# Design review: a minibinder for a bacterial DUF5329 protein

The target is a bacterial DUF5329 domain-containing protein, and the sequence used may cover only one domain of it. Its site combines a helical face bearing histidines, lysines and a tyrosine with nearby strands and a serine-rich loop.

Target sequence: MRWRNILFMVLIVLSSASYAADNRDTMEKEIRHLFDHLQNSSCEFNRNGKWYTAEEAVAHIHHKYQYLLKKGLIDSTEQFIDRAASESSLSGKPYMVRCGASEPIKSSDWFHNELRRFRE

The starting binder is a helical protein of 88 residues: EEEEEEEEDLLLLLELVLPLVSMSRSGDEDYEKWKKVIRQAAEEAGNPDQLYILDELLDLADDKSLTAEEAKSKARAAVRKFIKEEKQ

The two are predicted to dock like this:
């Protein structure tokens, strides 16, 4: 009886580890897509009042992502968008995106819209 | 020991940015050139944490709504915050 309880607990741990790995893989695939989408865009990004190219924005957001991931602060794609790609860490000012002649929109909306499209 | 090296690197970033804050407010023509040189050197070092932190500090130097004193105070506070986060 004791060994059956131990084997059951081992099975729960193994199942939980597999589930966590699958979720991590999904998140990493989604974040990679979002970076690729930004990298290939013709859009500009505003950080703290200055407009940056898509390539410059990818570099900044990717470094910020790696910092936050190291600190254990990103466990989902939504957290990546909200914590790395939405606003300045020091000022709290939202990042903005403009594409061509379009009016700027919030970076968070731009990324969440693309995530929604990718998941469809 | 790795934590001590990280702290020293963050303090170096602060020391590089503080003069840039003054140059930005004085209208020095060389401000943008030195900003690019410092960023390029950090990119060659290849540490993503330092590149992210440098960008945050340079944003303070660029922020025309802040006086030099305000920007320097915020830069020092930010580096203290980042050093504390590296120790956790």
């Amino acid at each position: 009886m004791r060994w059956r309880n131990i084997l059951f607990m081992v099975l729960i741990v193994l199942s939980s580890a597999s589930y966590a790995a699958d979720n991590r893989d999904t998140m990493e695939k989604e974040i990679r897509h979002l970076f690729d989408h930004l990298q290939n865009s013709s859009c500009e990004f505003n950080r703290n009042g200055k407009w940056y190219t898509a390539e410059e924005a990818v570099a900044h957001i990717h470094h910020k992502y790696q910092y936050l991931l190291k600190k254990g602060l990103i466990d989902s794609t939504e957290q990546f968008i909200d914590r790395a790609a939405s606003e300045s860490s020091l000022s709290g000012k939202p990042y903005m995106v403009r594409c061509g002649a379009s009016e700027p929109i919030k970076s968070s909306d731009w990324f969440h819209n693309e995530l929604r499209r990718f998941r469809e | 020991e790795e934590e001590e090296e990280e702290e020293e690197d963050l303090l170096l970033l602060l020391e590089l940015v503080l003069p840039l804050v003054s140059m930005s407010r004085s209208g020095d023509e060389d401000y943008e050139k030195w900003k690019k040189v410092i960023r390029q050197a950090a990119e060659e070092a290849g540490n993503p944490d330092q590149l992210y932190i440098l960008d945050e500090l340079l944003d303070l130097a660029d922020d025309k709504s802040l006086t030099a004193e305000e920007a320097k105070s915020k830069a020092r506070a930010a580096v203290r915050k980042f050093i504390k986060e590296e120790k956790q």

All structures and outcomes here come from computation, and no experiment backs them. Each trial makes substitutions in the binder and is compared with the best design so far.

## The target's loop and helical face

Trial 1 tests E56K, which is predicted to be severely damaging. Binder E56 rests against target L90, whereas the lysine variant cannot be placed reliably on the target. Charge reversal is a plausible cause, since the site is already rich in basic residues.

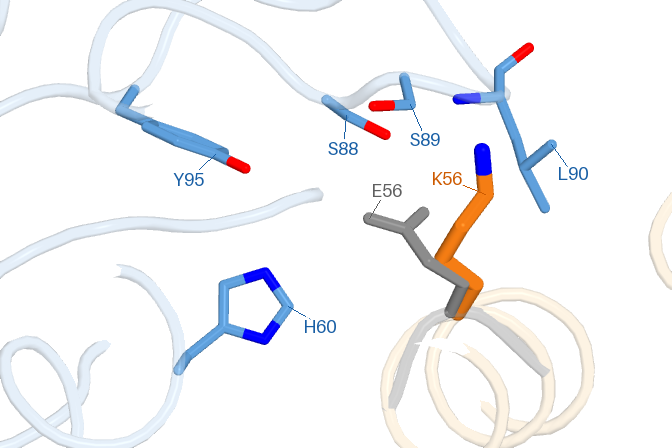
E56K overlaid on the earlier pose near target H60, S88, S89, L90 and Y95, with the old side chain gray, the new one orange and target residues blue. Dashes in these pictures mark polar contacts in a single prediction; the text goes by what most predictions agree on, which may be fewer bonds.

In trial 2, L13I and F82Y together are predicted to be tolerated, with no gain. Position 13 lies away from the target in helix 1. In helix 4, F82 lies against target Y67, while the tyrosine only grazes target S89 and L90. New polar contacts from binder E56, D59 and D62 may offset that loss. Neither substitution is kept.

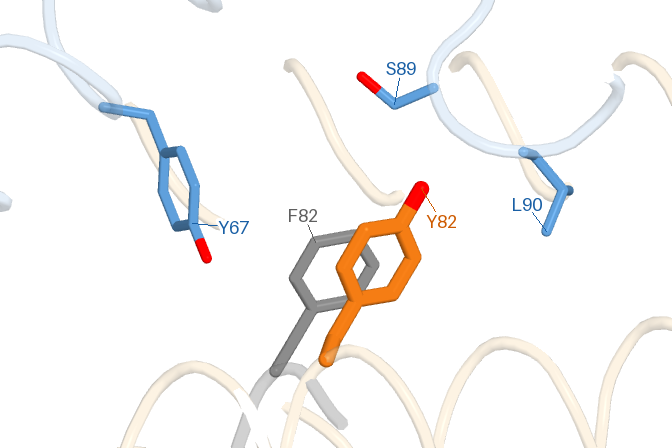
F82Y with target Y67, S89 and L90.

D49A, in trial 3, is predicted to be advantageous and is carried forward. This helix 3 position gives up a salt bridge to target K70 but still touches target Y67, and binder P48 shifts toward both residues. A small nonpolar side chain probably suits the aromatic ring better than a carboxylate does, and an exposed salt bridge often contributes little.

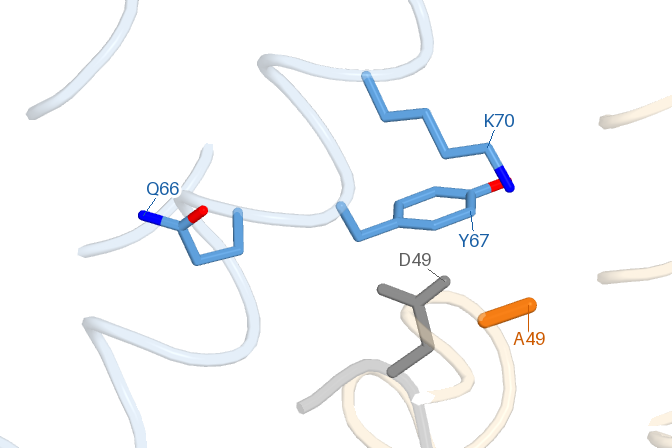
D49A with target Q66, Y67 and K70.

Trial 4 makes F82V, which is predicted to be neutral and is not adopted. Valine scarcely reaches target Y67, where phenylalanine made firm contact, suggesting that the large ring is dispensable.

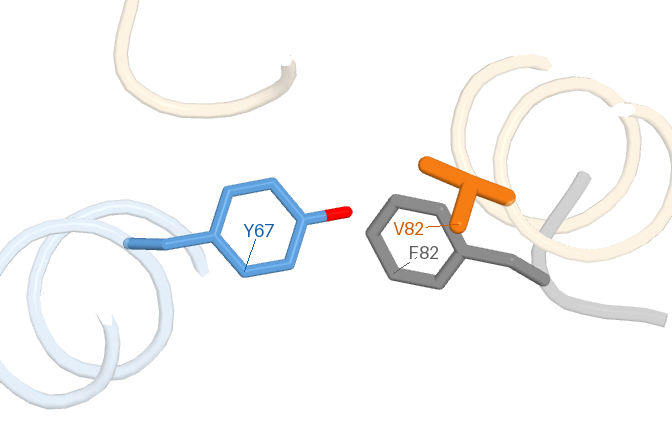
F82V beside target Y67.

For E56L in trial 5, the prediction is severe damage. By now binder E56 hydrogen-bonds to target S88, Y95 and the backbone of S89, besides touching L90. Leucine cannot make these bonds, and no dependable complex emerges. With both lysine and leucine failing, the position appears to need the carboxylate's hydrogen bonding as well as its bulk.

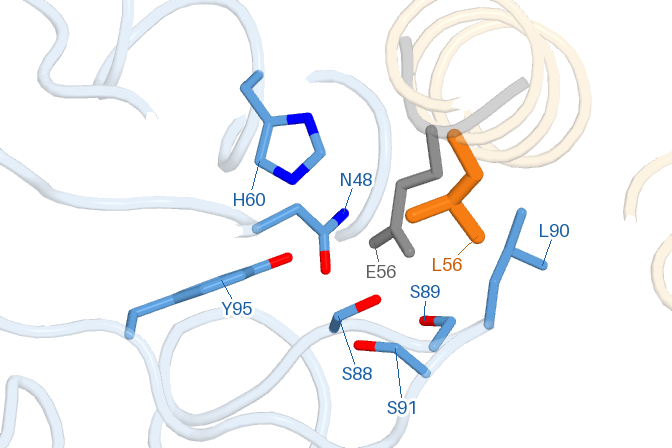
E56L overlaid on the earlier pose among target N48, H60, S88, S89, L90 and Y95.

## Binder helices 2 and 3

Trial 6 pairs R39K with A42V, a combination predicted to be advantageous, and both are kept. Neither helix 2 position has a lasting contact with the target before or after. Binder E2 and E6 gain salt bridges to target K70, and binder D55 settles against target H60. Any benefit seems indirect, perhaps through a shift in how the helices sit.

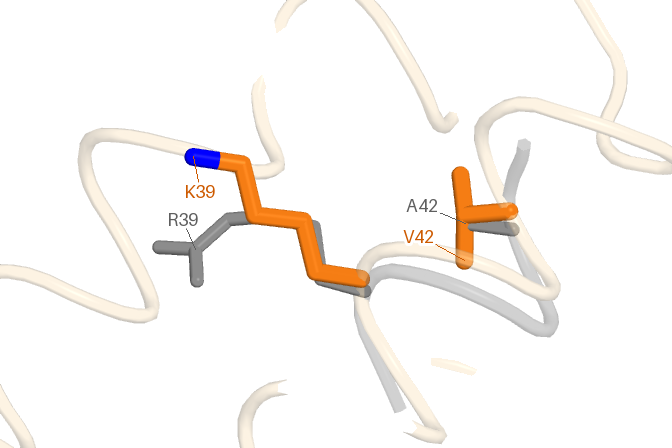
R39K and A42V, with no target residue near enough to draw.

E43S and D59E, in trial 7, are predicted to be strongly damaging. Serine loses the hydrogen bond and packing that binder E43 had with target H63. The longer acid at 59 keeps the salt bridge to target R47 and the hydrogen bonds to target N48 and Y52, but nearby binder D55 loses contacts with target H60 and H63. The extra length may displace helix 3, though the two substitutions cannot be separated.

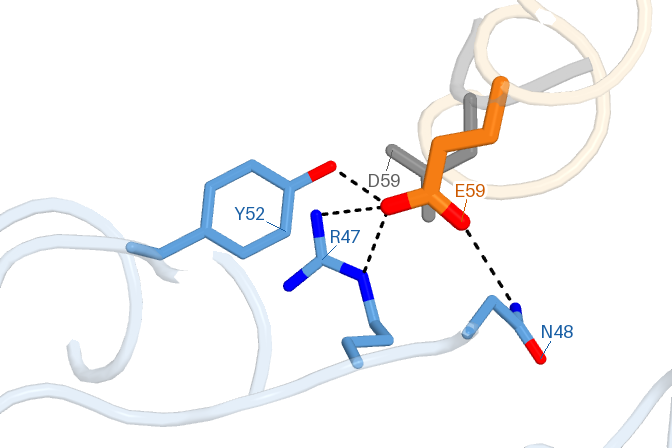
D59E with target R47, N48 and Y52.

Trial 8 combines Y52R and E86P, and the predicted damage is large. Binder Y52 normally lies among target K64, Y67 and L68 and hydrogen-bonds to target S89. Binder E86 hydrogen-bonds to target Y67 and pairs with K71. The variant has no trustworthy pose. Arginine would bring positive charge beside target K64, and proline would remove an acid while disturbing the end of helix 4, so either could be responsible.

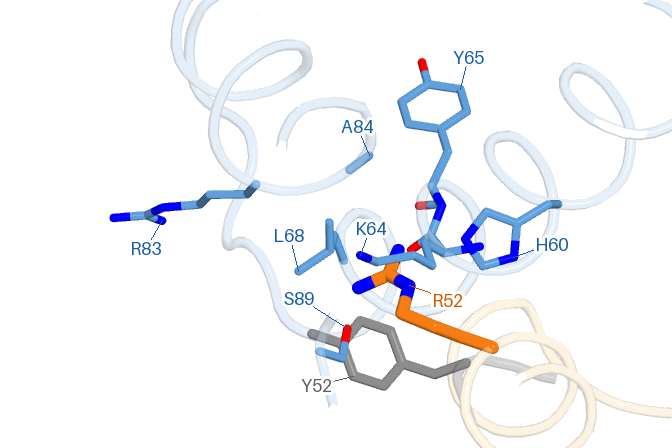
Y52R overlaid on the earlier pose near target H60, K64, L68 and S89.

## Binder helices 1 and 4 and the target's Y67

In trial 9, L12N, L16Q and F82V are predicted to be advantageous as a set, and all enter the best design so far. Positions 12 and 16 become polar and stay clear of the target. Valine again loosens the contact with target Y67, while binder D55 gains packing on target R47. F82V alone was neutral earlier, which hints at a role for helix 1, but the contacts do not explain the gain.

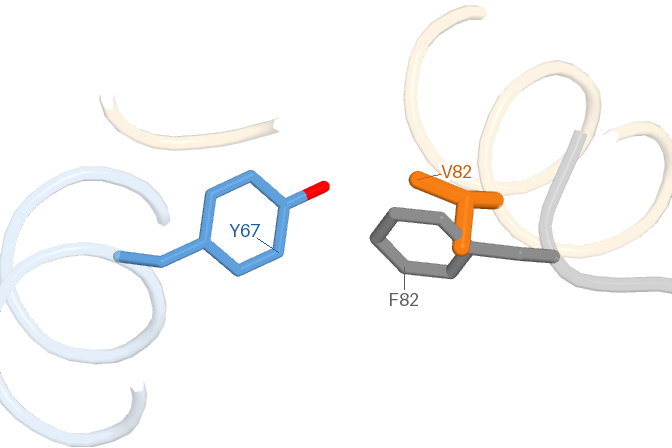
F82V and target Y67.

K81N is predicted to be tolerated in trial 10, without benefit, and is left out. The helix 4 lysine only brushes target S89, so little is lost when asparagine falls short of it.

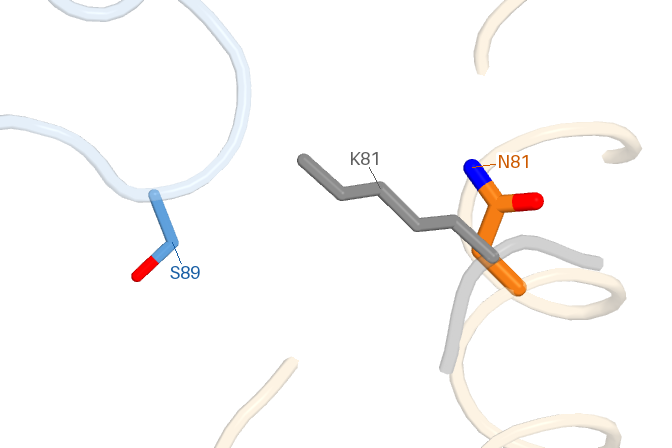
K81N near target S89.

Trial 11 makes Y52R and E86R, which are predicted to be heavily damaging. The tyrosine's packing and the glutamate's salt bridge to target K71 give way to a complex that cannot be modelled with confidence. Y52R is shared with trial 8, making it a suspect, but both variants also remove E86. An arginine there could be repelled by target K71.

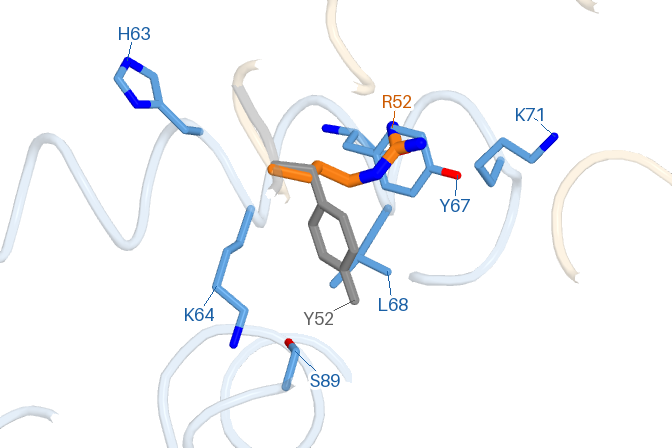
Y52R overlaid on the earlier pose near target H63, K64, Y67, L68 and S89.

Trial 12 introduces E6I and E85I. The pair is predicted to be advantageous and is retained. Position 6 loses its salt bridge to target K70. At 85, a glutamate that hardly met target K71 becomes an isoleucine lying against both Y67 and K71, and binder E56 gains a salt bridge to target K64. Nonpolar contact with the ring and the lysine's hydrocarbon stem is a reasonable explanation, although neither substitution is tested alone.

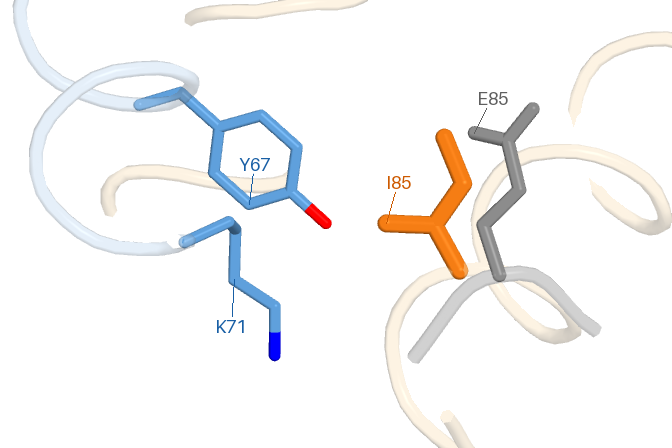
E85I with target Y67 and K71.

P48I, Y52F, D55T and I85W, made together in trial 13, are predicted to be very damaging. Binder I48 gains packing on target Q66 and Y67, and W85 trades target K71 for L68 and L73. However, F52 loses the hydrogen bond to target S89 and the contact with L68, while T55 still bonds to target H60 but leaves R47. Added bulk at the edges apparently cannot make up for these central losses, or is itself a poor fit.

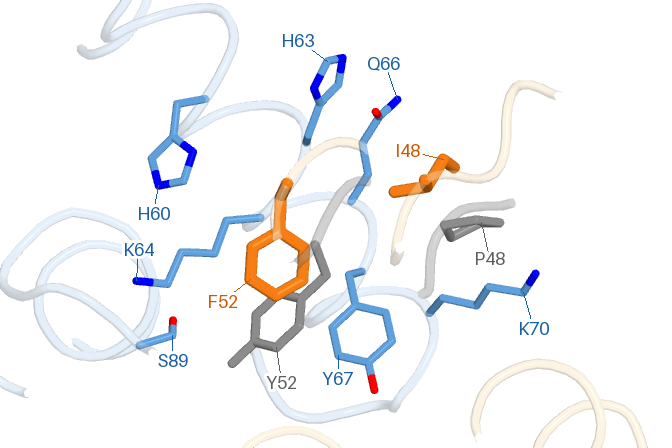
Y52F and P48I with target H63, K64, Q66, Y67 and S89.

## Around the target's L90

Trial 14 tries D9E, V21I and K74I, which are predicted to be tolerated but bring no improvement, so none is kept. Positions 9 and 21 remain off the interface. In helix 4, isoleucine just reaches target L90, which the lysine did not.

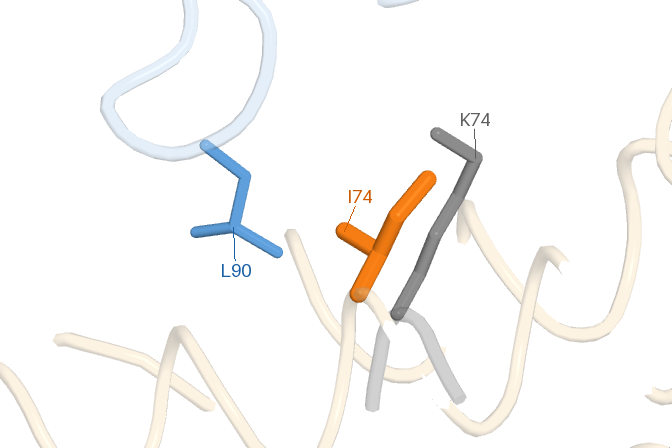
K74I near target L90.

The prediction for E1S, E4D, I53L and K74I in trial 15 is advantageous, and all are carried forward. The N-terminal positions make no lasting target contact. Binder L53 draws back from target L90, while I74 now sits firmly against it, and binder Y52 and D55 regain packing on target S89 and H60, respectively. K74I brought no gain in its previous combination, so the benefit may depend on how positions 53 and 74 share the space around this leucine.

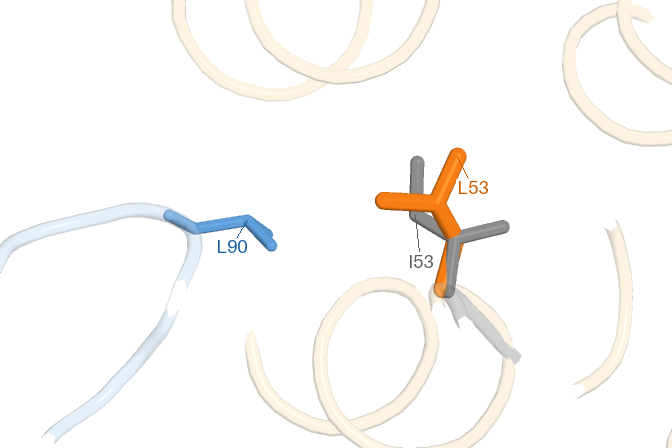
I53L beside target L90.

## The target's helix from H63 to K71

E43D, in trial 16, is predicted to be neutral and is not taken up. At this stage binder E43 only skims target H63, and aspartate does the same.

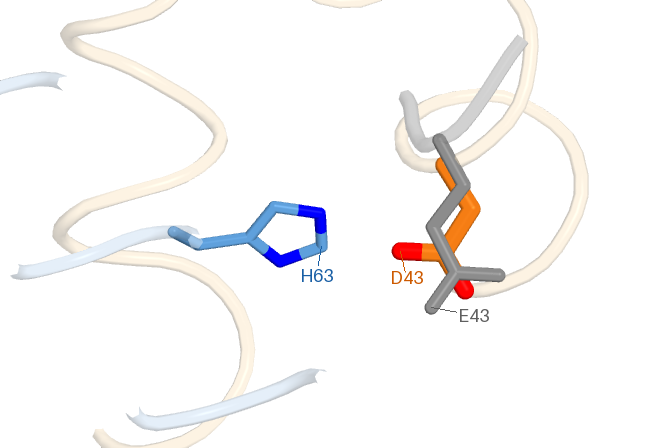
E43D near target H63.

Trial 17 couples Y52Q with V82L, a pair predicted to be damaging. Glutamine still touches target K64 and Y67 but loses L68 and the hydrogen bond to S89, and binder E56 loses its salt bridge to target K64. Leucine at 82 makes only a faint contact with target Y67. Since position 82 has accepted other side chains, loss of the tyrosine is the likelier cause.

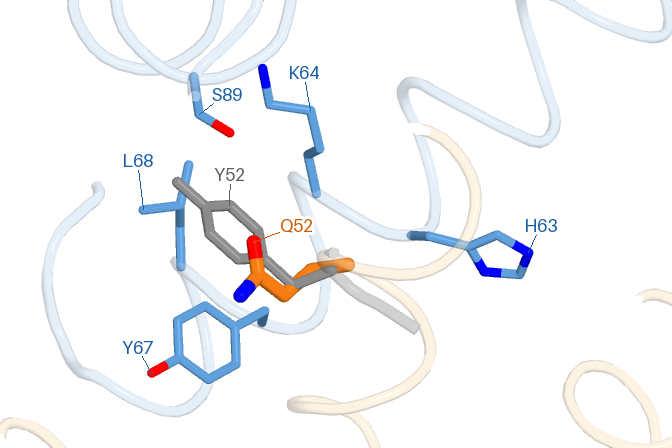
Y52Q with target H63, K64, Y67, L68 and S89.

In trial 18, E2R, P48L and L53P are predicted to be severely damaging. Arginine puts positive charge near target K71, leucine at 48 leans on target Q66 instead of grazing Y67 and K70, and position 53 loses its light touch on target L90. A proline inside helix 3 probably distorts the main binding helix, consistent with binder E56 losing its bond to the target S89 backbone, but the other substitutions may contribute.

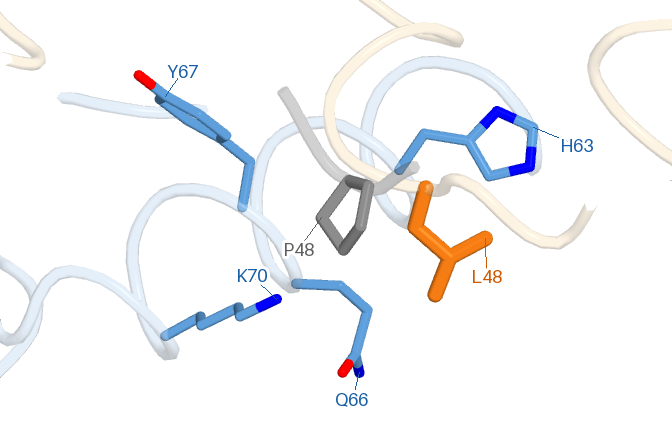
P48L with target H63, Q66, Y67 and K70.

Trial 19 tests E43L, which is predicted to be tolerated, with no advantage, and is not kept. Leucine, like glutamate, makes only glancing contact with target H63, so charge here seems to matter little in this design.

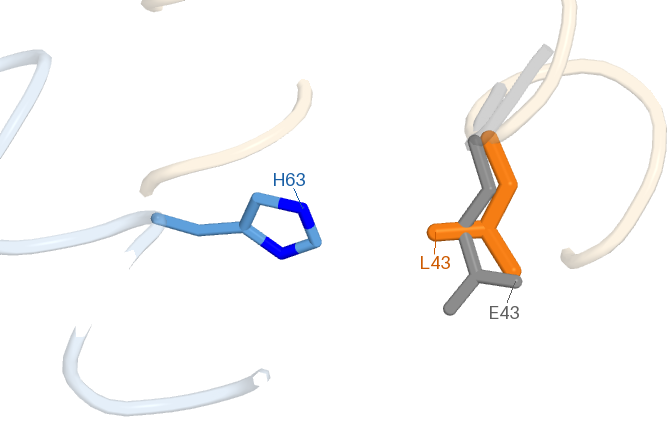
E43L near target H63.

## What this target wants from a binder

The best design overall comes from trial 15. Its interface is modelled with confidence and is predicted to be far better than the starting one.

Final sequence: SEEDEIEEDLLNLLEQVLPLVSMSRSGDEDYEKWKKVIKQAVEEAGNPAQLYLLDELLDLADDKSLTAEEAKSIARAAVRKVIKIEKQ

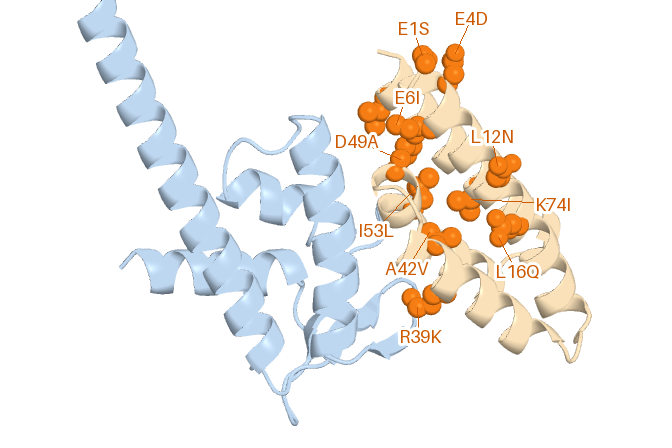
The final complex, with the target pale blue, the binder pale orange and side chains that differ from the start as orange spheres.

The predictions favor an intact helix 3 carrying Y52 and E56. The tyrosine supplies a ring for target K64, Y67 and L68 and a hydroxyl for target S89. Every variant lacking it fares worse, though each has other substitutions too. The evidence for glutamate at 56 is more direct, as both single replacements fail. It bonds to target N48, S88, Y95 and the S89 backbone and pairs with K64.

Around these, the models favor acids facing the target's basic and polar groups: binder D55 at target H60, D59 at R47, D62 at K50 and E86 at K71. Modest nonpolar side chains suit the rest, with binder A49 and V82 on target Y67, I85 on target K71, and L57, L60, I74 and A78 around target L90. Binder positions 43, 81 and 82 appear to allow some variation.

The predictions argue against positive charge at binder positions 52, 56 and 86, a nonpolar residue at 56, and proline within helix 3. Lengthening D59 or adding bulk at 48 and 85 also calls for caution, although those substitutions appear only in combinations.